The binder covers a surface of short strands and connecting loops on serine acetyltransferase from Actinomycetes, where nonpolar side chains lie among polar groups and exposed backbone.

Target sequence, possibly one domain of the enzyme: MNASGSQDAESYPSTGKCSLTERGPWWPEFLEDLGRYRAHHGGSTIKPLLLEQGLWALLQYRWASGIHRRGSTGPAGVVLGLVAVLTQKITEIVTGISLPAEAQLFAGQYIGHFGPTVVNKDAVIGAGCNISQGVSIGISGRGARRGCPVIGPRVYIGANAVVAGPITVGADVVIAANSLVNRDVPEATTVVGVPAIVVSSNGTAGMGLHQRPRR

Starting binder: SSEEIKELLAKLYKEQQELLAQLKKGGSDKEKIERQVKVTGVSYLIFLIENGKDPNAAKKEVEKKIEEFYKEAMEALEKGDTDYWFGPYDDIEV

This 94-residue minibinder meets the target with three helices and a C-terminal loop. All structures and changes in binding are computational predictions, not measurements. Each mutant is made from and compared with the reference, the best design so far. Mutations are always in the binder.

## Mutant 1

Q: What does V94→A do at the C-terminus?

A: It ranks about the same and is not kept. The smaller alanine still rests against target V118, and its backbone gains a hydrogen bond to target N120.

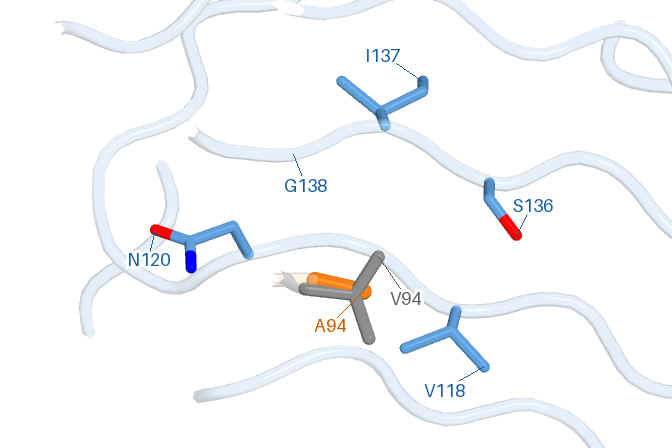
V94→A near target V118 and N120, with the old side chain gray, the new one orange and target residues blue. Only one of the repeated predictions is pictured each time, with dashes for its possible hydrogen bonds; the text goes by what most predictions agree on, which may be fewer bonds.

## Mutant 2

Q: How does Q16→D fare in helix 1?

A: It ranks lower. Aspartate keeps the hydrogen bond to target N178 but loses glutamine's packing against it, plausibly because it is shorter.

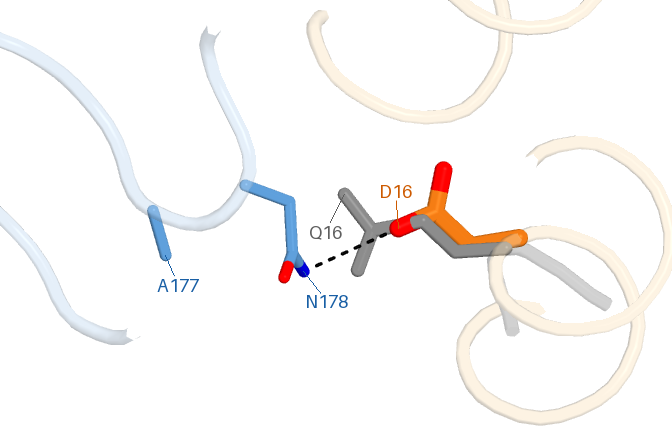
Q16→D beside target A177 and N178.

## Mutant 3

Q: What follows from Y44→R/E72→I, in helices 2 and 3?

A: The calculation strongly disfavors the pair. Y44 lay against target V199, while E72 had no stable partner. A charge may suit that nonpolar spot poorly, but the mutant cannot be placed reliably, so the cause is uncertain.

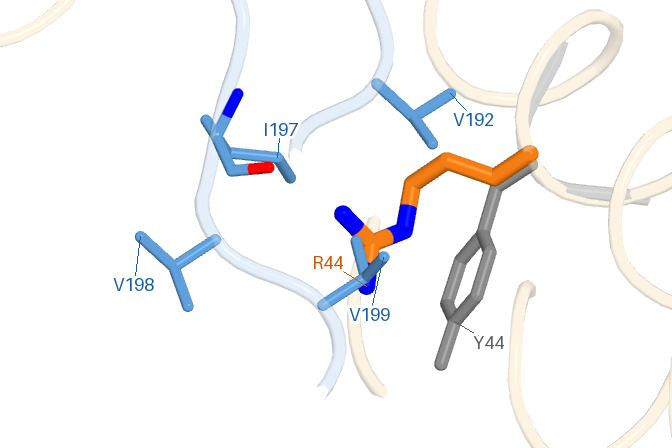
Y44→R, overlaid on the earlier pose, near target V192 and V199.

## Mutant 4

Q: What about L20→Y/Y89→D, in helix 1 and the loop?

A: This is a poorer predicted binder. Position 20 shifts from target N178 to V194. Y89 covered target L180 and V194, whereas aspartate only grazes target R142. Losing that nonpolar cover may matter, though neither mutation is tested alone.

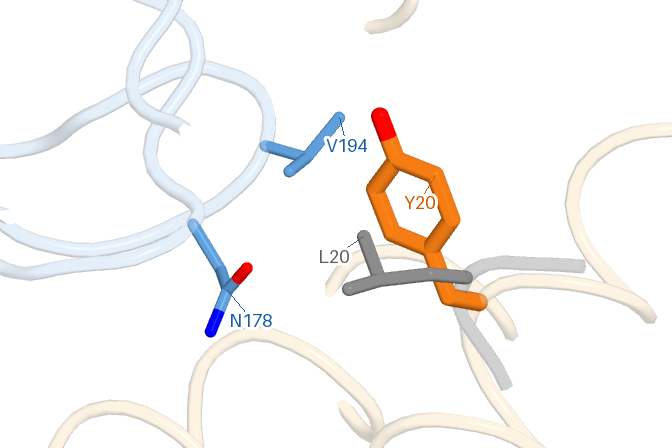
L20→Y near target N178 and V194.

## Mutant 5

Q: Where does Q16→E/P88→N, in helix 1 and the loop, rank?

A: It ranks higher and becomes the reference. Glutamate has glutamine's length and keeps both the hydrogen bond and packing with target N178. N88, like proline, only brushes the target, while binder F47 gains contact with target V199. These small shifts single out neither mutation.

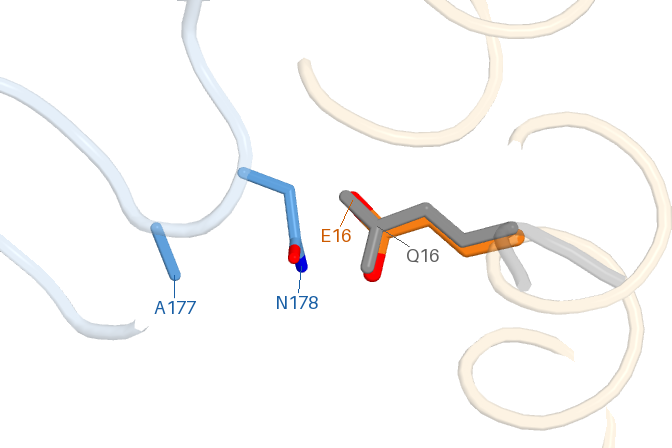
Q16→E beside target A177 and N178.

## Mutant 6

Q: How does the terminal V94→A behave in this reference?

A: This time it ranks lower. Both residues touch target V118 and bond to target N120 through their backbone, so the contacts do not explain the drop.

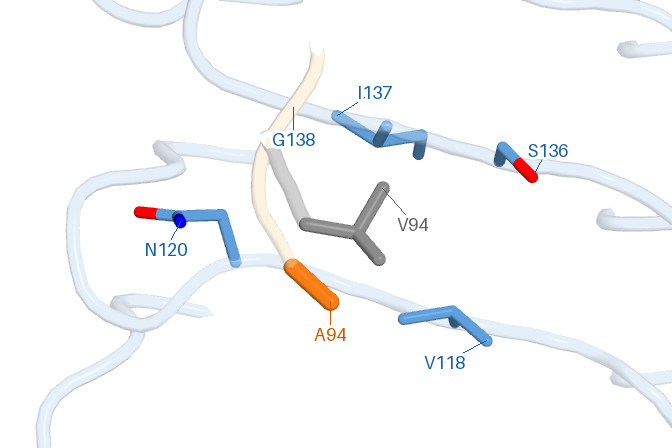
V94→A near target V118 and N120.

## Mutant 7

Q: What does L20→M/V94→G do, in helix 1 and at the terminus?

A: It ranks far lower. Methionine loosens leucine's contact with target N178, and glycine, lacking a side chain, leaves target V118 uncovered. Binder E72 and E93 also lose bonds to target R183 and N120, respectively. Reduced packing and a floppier tail could both contribute.

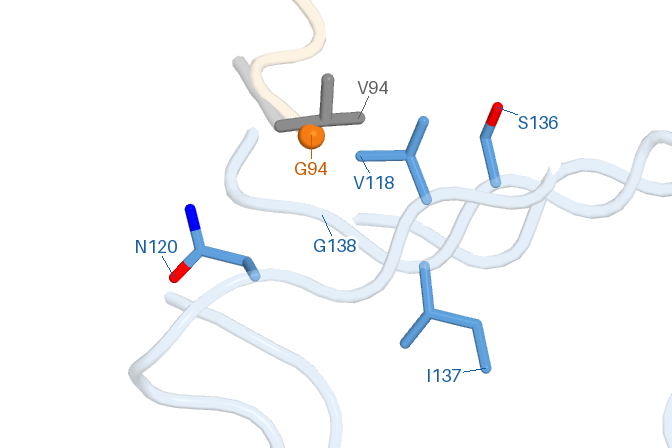
V94→G near target V118 and N120.

## Mutant 8

Q: How is F69→I/E72→Q judged in helix 3?

A: The calculation disfavors it. Isoleucine keeps phenylalanine's contact with target I197 but not P195. Neutral glutamine loses the salt bridge that E72 makes to target R183 in this reference. Either loss could be responsible.

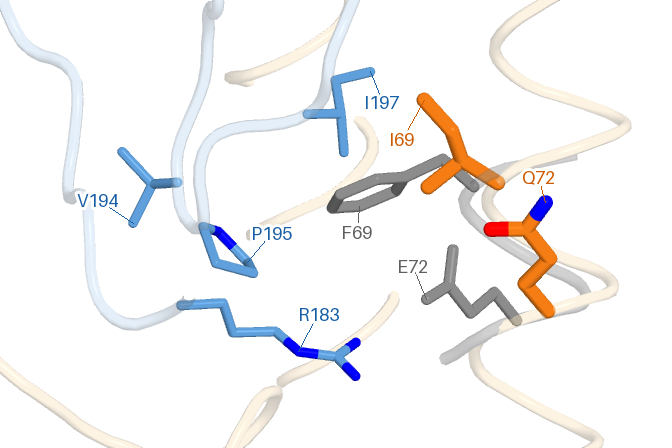
F69→I/E72→Q near target R183, P195 and I197.

## Mutant 9

Q: What comes of D81→E/G87→I in the loop?

A: The pair is a better predicted binder and is carried forward. Glycine had no lasting contact, but isoleucine lies against target L180, V194 and P195. Binder Y84 also gains a hydrogen bond to the backbone of target A196. Position 81 has no steady partner before or after, so covering the nonpolar patch is a plausible explanation, though it is not isolated.

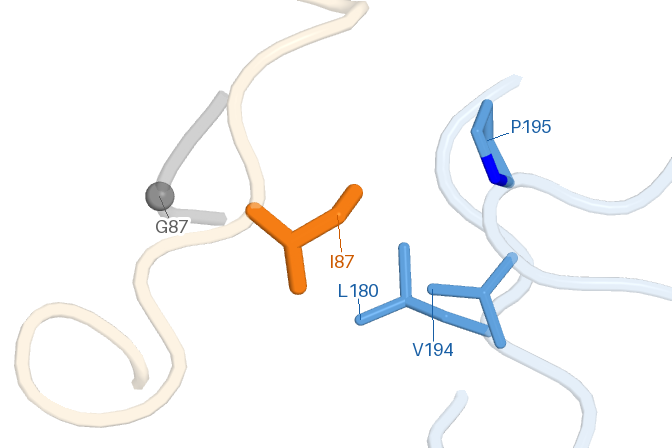
G87→I beside target L180, V194 and P195.

## Mutant 10

Q: Does Q17→T/F69→H, in helices 1 and 3, change the ranking?

A: Hardly, and the reference stays. Position 17 loses a faint contact with target N178, and histidine retains target I197 but not P195. That ring contact with P195 therefore seems dispensable here.

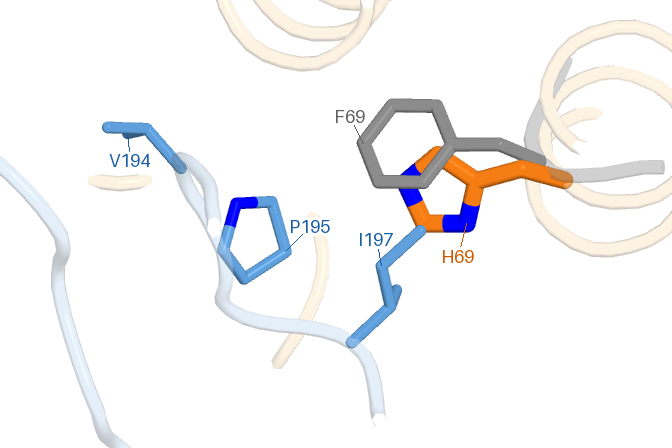
F69→H near target P195 and I197.

## Mutant 11

Q: How does the loop respond to I87→Y/V94→E?

A: The mutant ranks lower. Tyrosine keeps target L180 but leaves V194 and P195 for S140, A164 and N182, hydrogen-bonding to S140. Glutamate keeps valine's contacts and adds a hydrogen bond to target S136. The new bonds may not repay the lost nonpolar fit or the cost of shedding water.

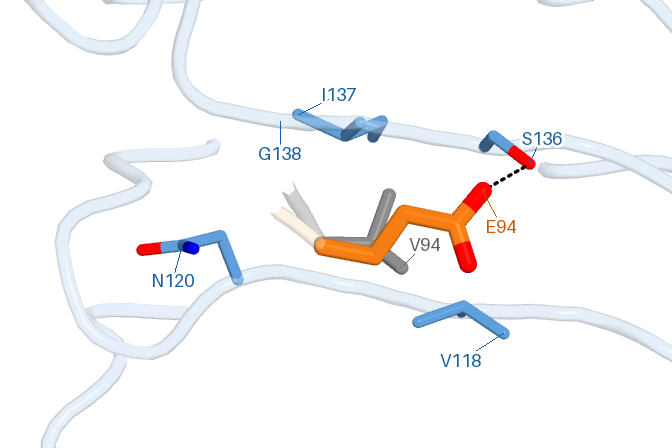
V94→E near target V118, N120 and S136.

## Mutant 12

Q: What is the effect of I92→M in the loop?

A: It is disfavored by the calculation. Methionine keeps target A164 but trades G138 for S136 and V162, while binder Y89 loses target V162 and L180. The longer chain may displace its neighbor.

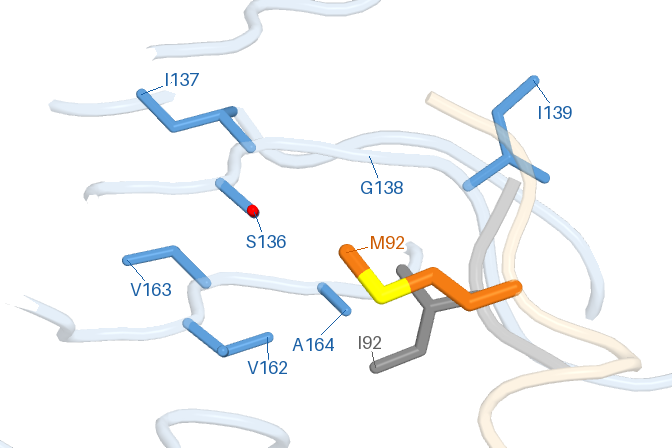
I92→M among target S136, G138, V162 and A164.

## Mutant 13

Q: Where does L23→V in helix 1 land?

A: About level with the reference, which stays. The shorter valine scarcely reaches target V194, where leucine sat snugly, suggesting that this contact contributes little.

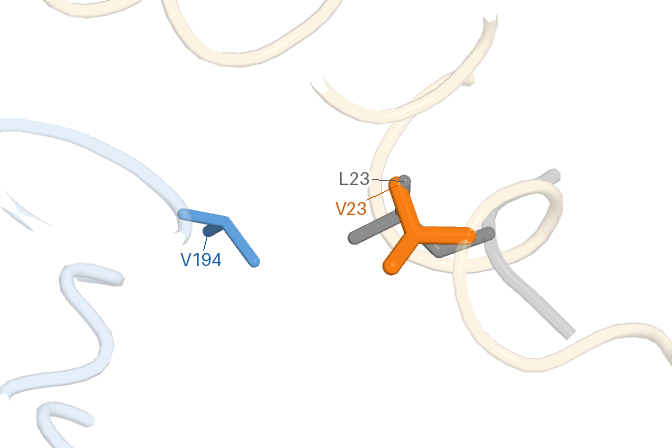
L23→V beside target V194.

## Mutant 14

Q: What does V94→N do at the terminus?

A: It gives a poorer predicted binder. Contacts with target V118 and N120 persist and offer no explanation, although a polar amide may suit nonpolar V118 less well than valine does.

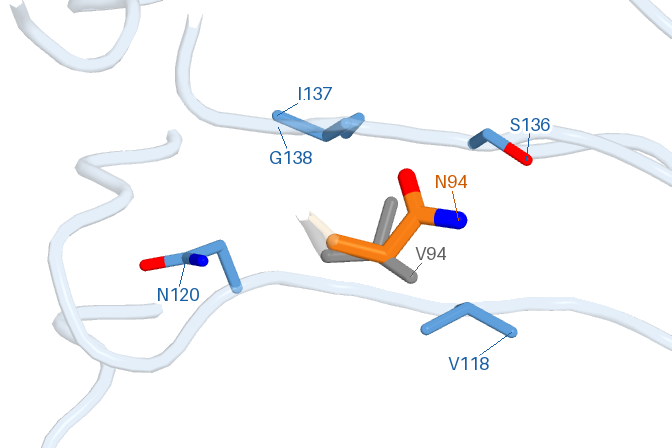
V94→N near target V118 and N120.

## Mutant 15

Q: How does F47→L fare in helix 2?

A: The calculation favors it, making it the reference. Phenylalanine pressed against target T190, V192 and V199; leucine only skims these and A176. Lighter contact does not itself explain the gain, but the ring may have crowded the site.

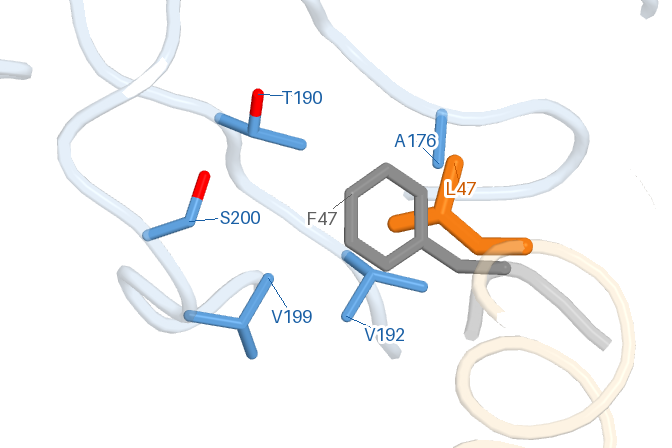
F47→L near target A176, T190, V192 and V199.

## Mutant 16

Q: And T40→N, also in helix 2?

A: It ranks lower. Asparagine keeps threonine's contacts with target G193 and V194 and adds a hydrogen bond to the backbone of P195. However, binder Q36 loses its hydrogen bond to target V194, and binder V39 its packing there, suggesting a disturbed helix fit.

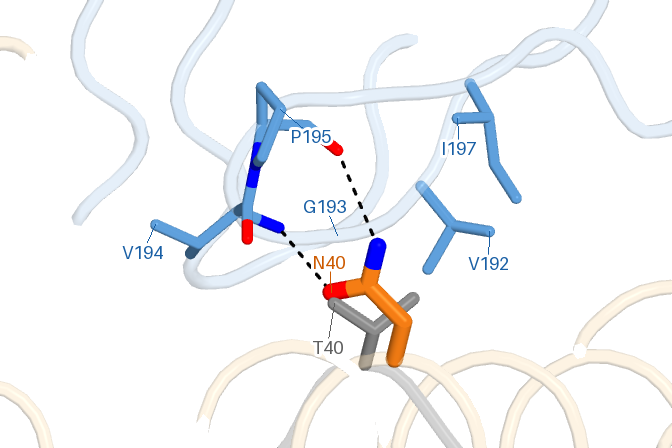
T40→N beside target G193, V194 and P195.

## Mutant 17

Q: What happens with E16→Y/F69→Y, in helices 1 and 3?

A: This is a much poorer predicted binder. Y16 touches target N178 without glutamate's hydrogen bond. Y69 keeps target I197 but swaps packing against P195 for hydrogen bonds to the V194 and P195 backbone, while binder Q36 loses its own bond to V194. Either mutation may carry the penalty.

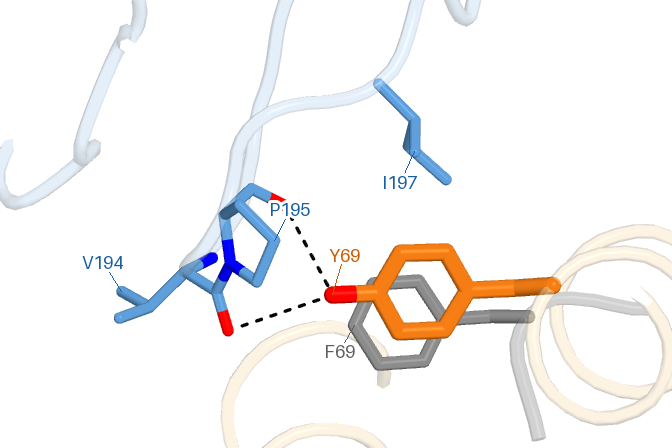
F69→Y near target V194, P195 and I197.

## Mutant 18

Q: How is I92→K judged in the loop?

A: It ranks far lower. Isoleucine nestled against target G138 and A164, whereas lysine finds no stable contact. Binder Y89 also loses target V162 and L180, and binder E93 its bond to target N120. A long, charged chain probably cannot settle on this nonpolar spot, loosening the loop around it.

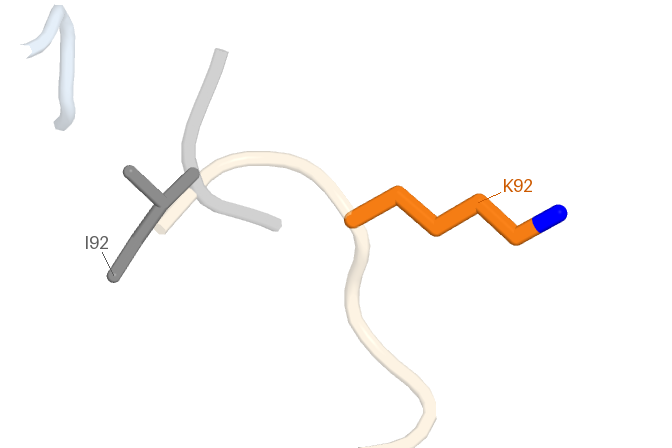
I92→K, with the old binder overlaid on the new pose.

## The resulting design

The best design is mutant 15, which carries Q16→E/F47→L/D81→E/G87→I/P88→N. It ranks far higher than the start, and its interface is predicted with confidence.

Final sequence: SSEEIKELLAKLYKEEQELLAQLKKGGSDKEKIERQVKVTGVSYLILLIENGKDPNAAKKEVEKKIEEFYKEAMEALEKGETDYWFINYDDIEV

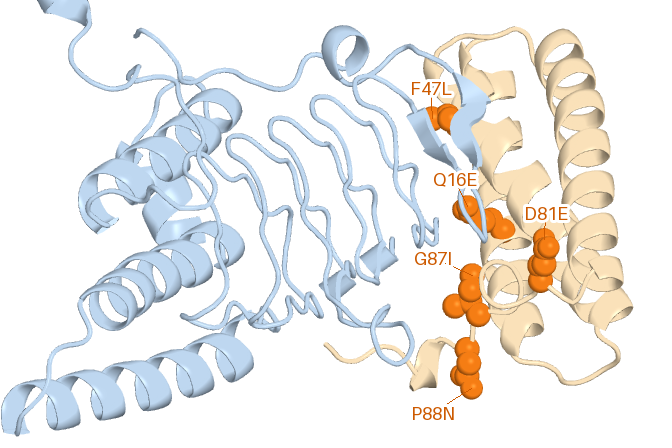
The final complex, with the target pale blue, the binder pale orange and side chains that differ from the start as orange spheres.

## What this target wants

In the binder's loop, the predictions favor branched nonpolar side chains: I92 against target G138 and A164, V94 against target V118 and, judging from paired mutations, I87 against target L180 and P195. Binder Y89 adds aromatic cover over target V162 and L180, while acidic D83 and E93 pair with target R142 and R146.

On the helices, they favor compact T40 bonding to the backbone of target V194 alongside binder Q36, leucine over phenylalanine at 47, and a polar residue at 16 long enough to both bond and pack with target N178. Binder Y44, K65 and F69 cover the target's nonpolar stretch from V192 to V199.

The predictions argue against long or charged side chains at 92, aspartate at 16, and polar or, less consistently, smaller residues at 94. Paired mutations also caution against replacing Y44 or Y89 with a charge. Above all, they favor preserving the neighbors' fit over adding a hydrogen bond that disturbs it.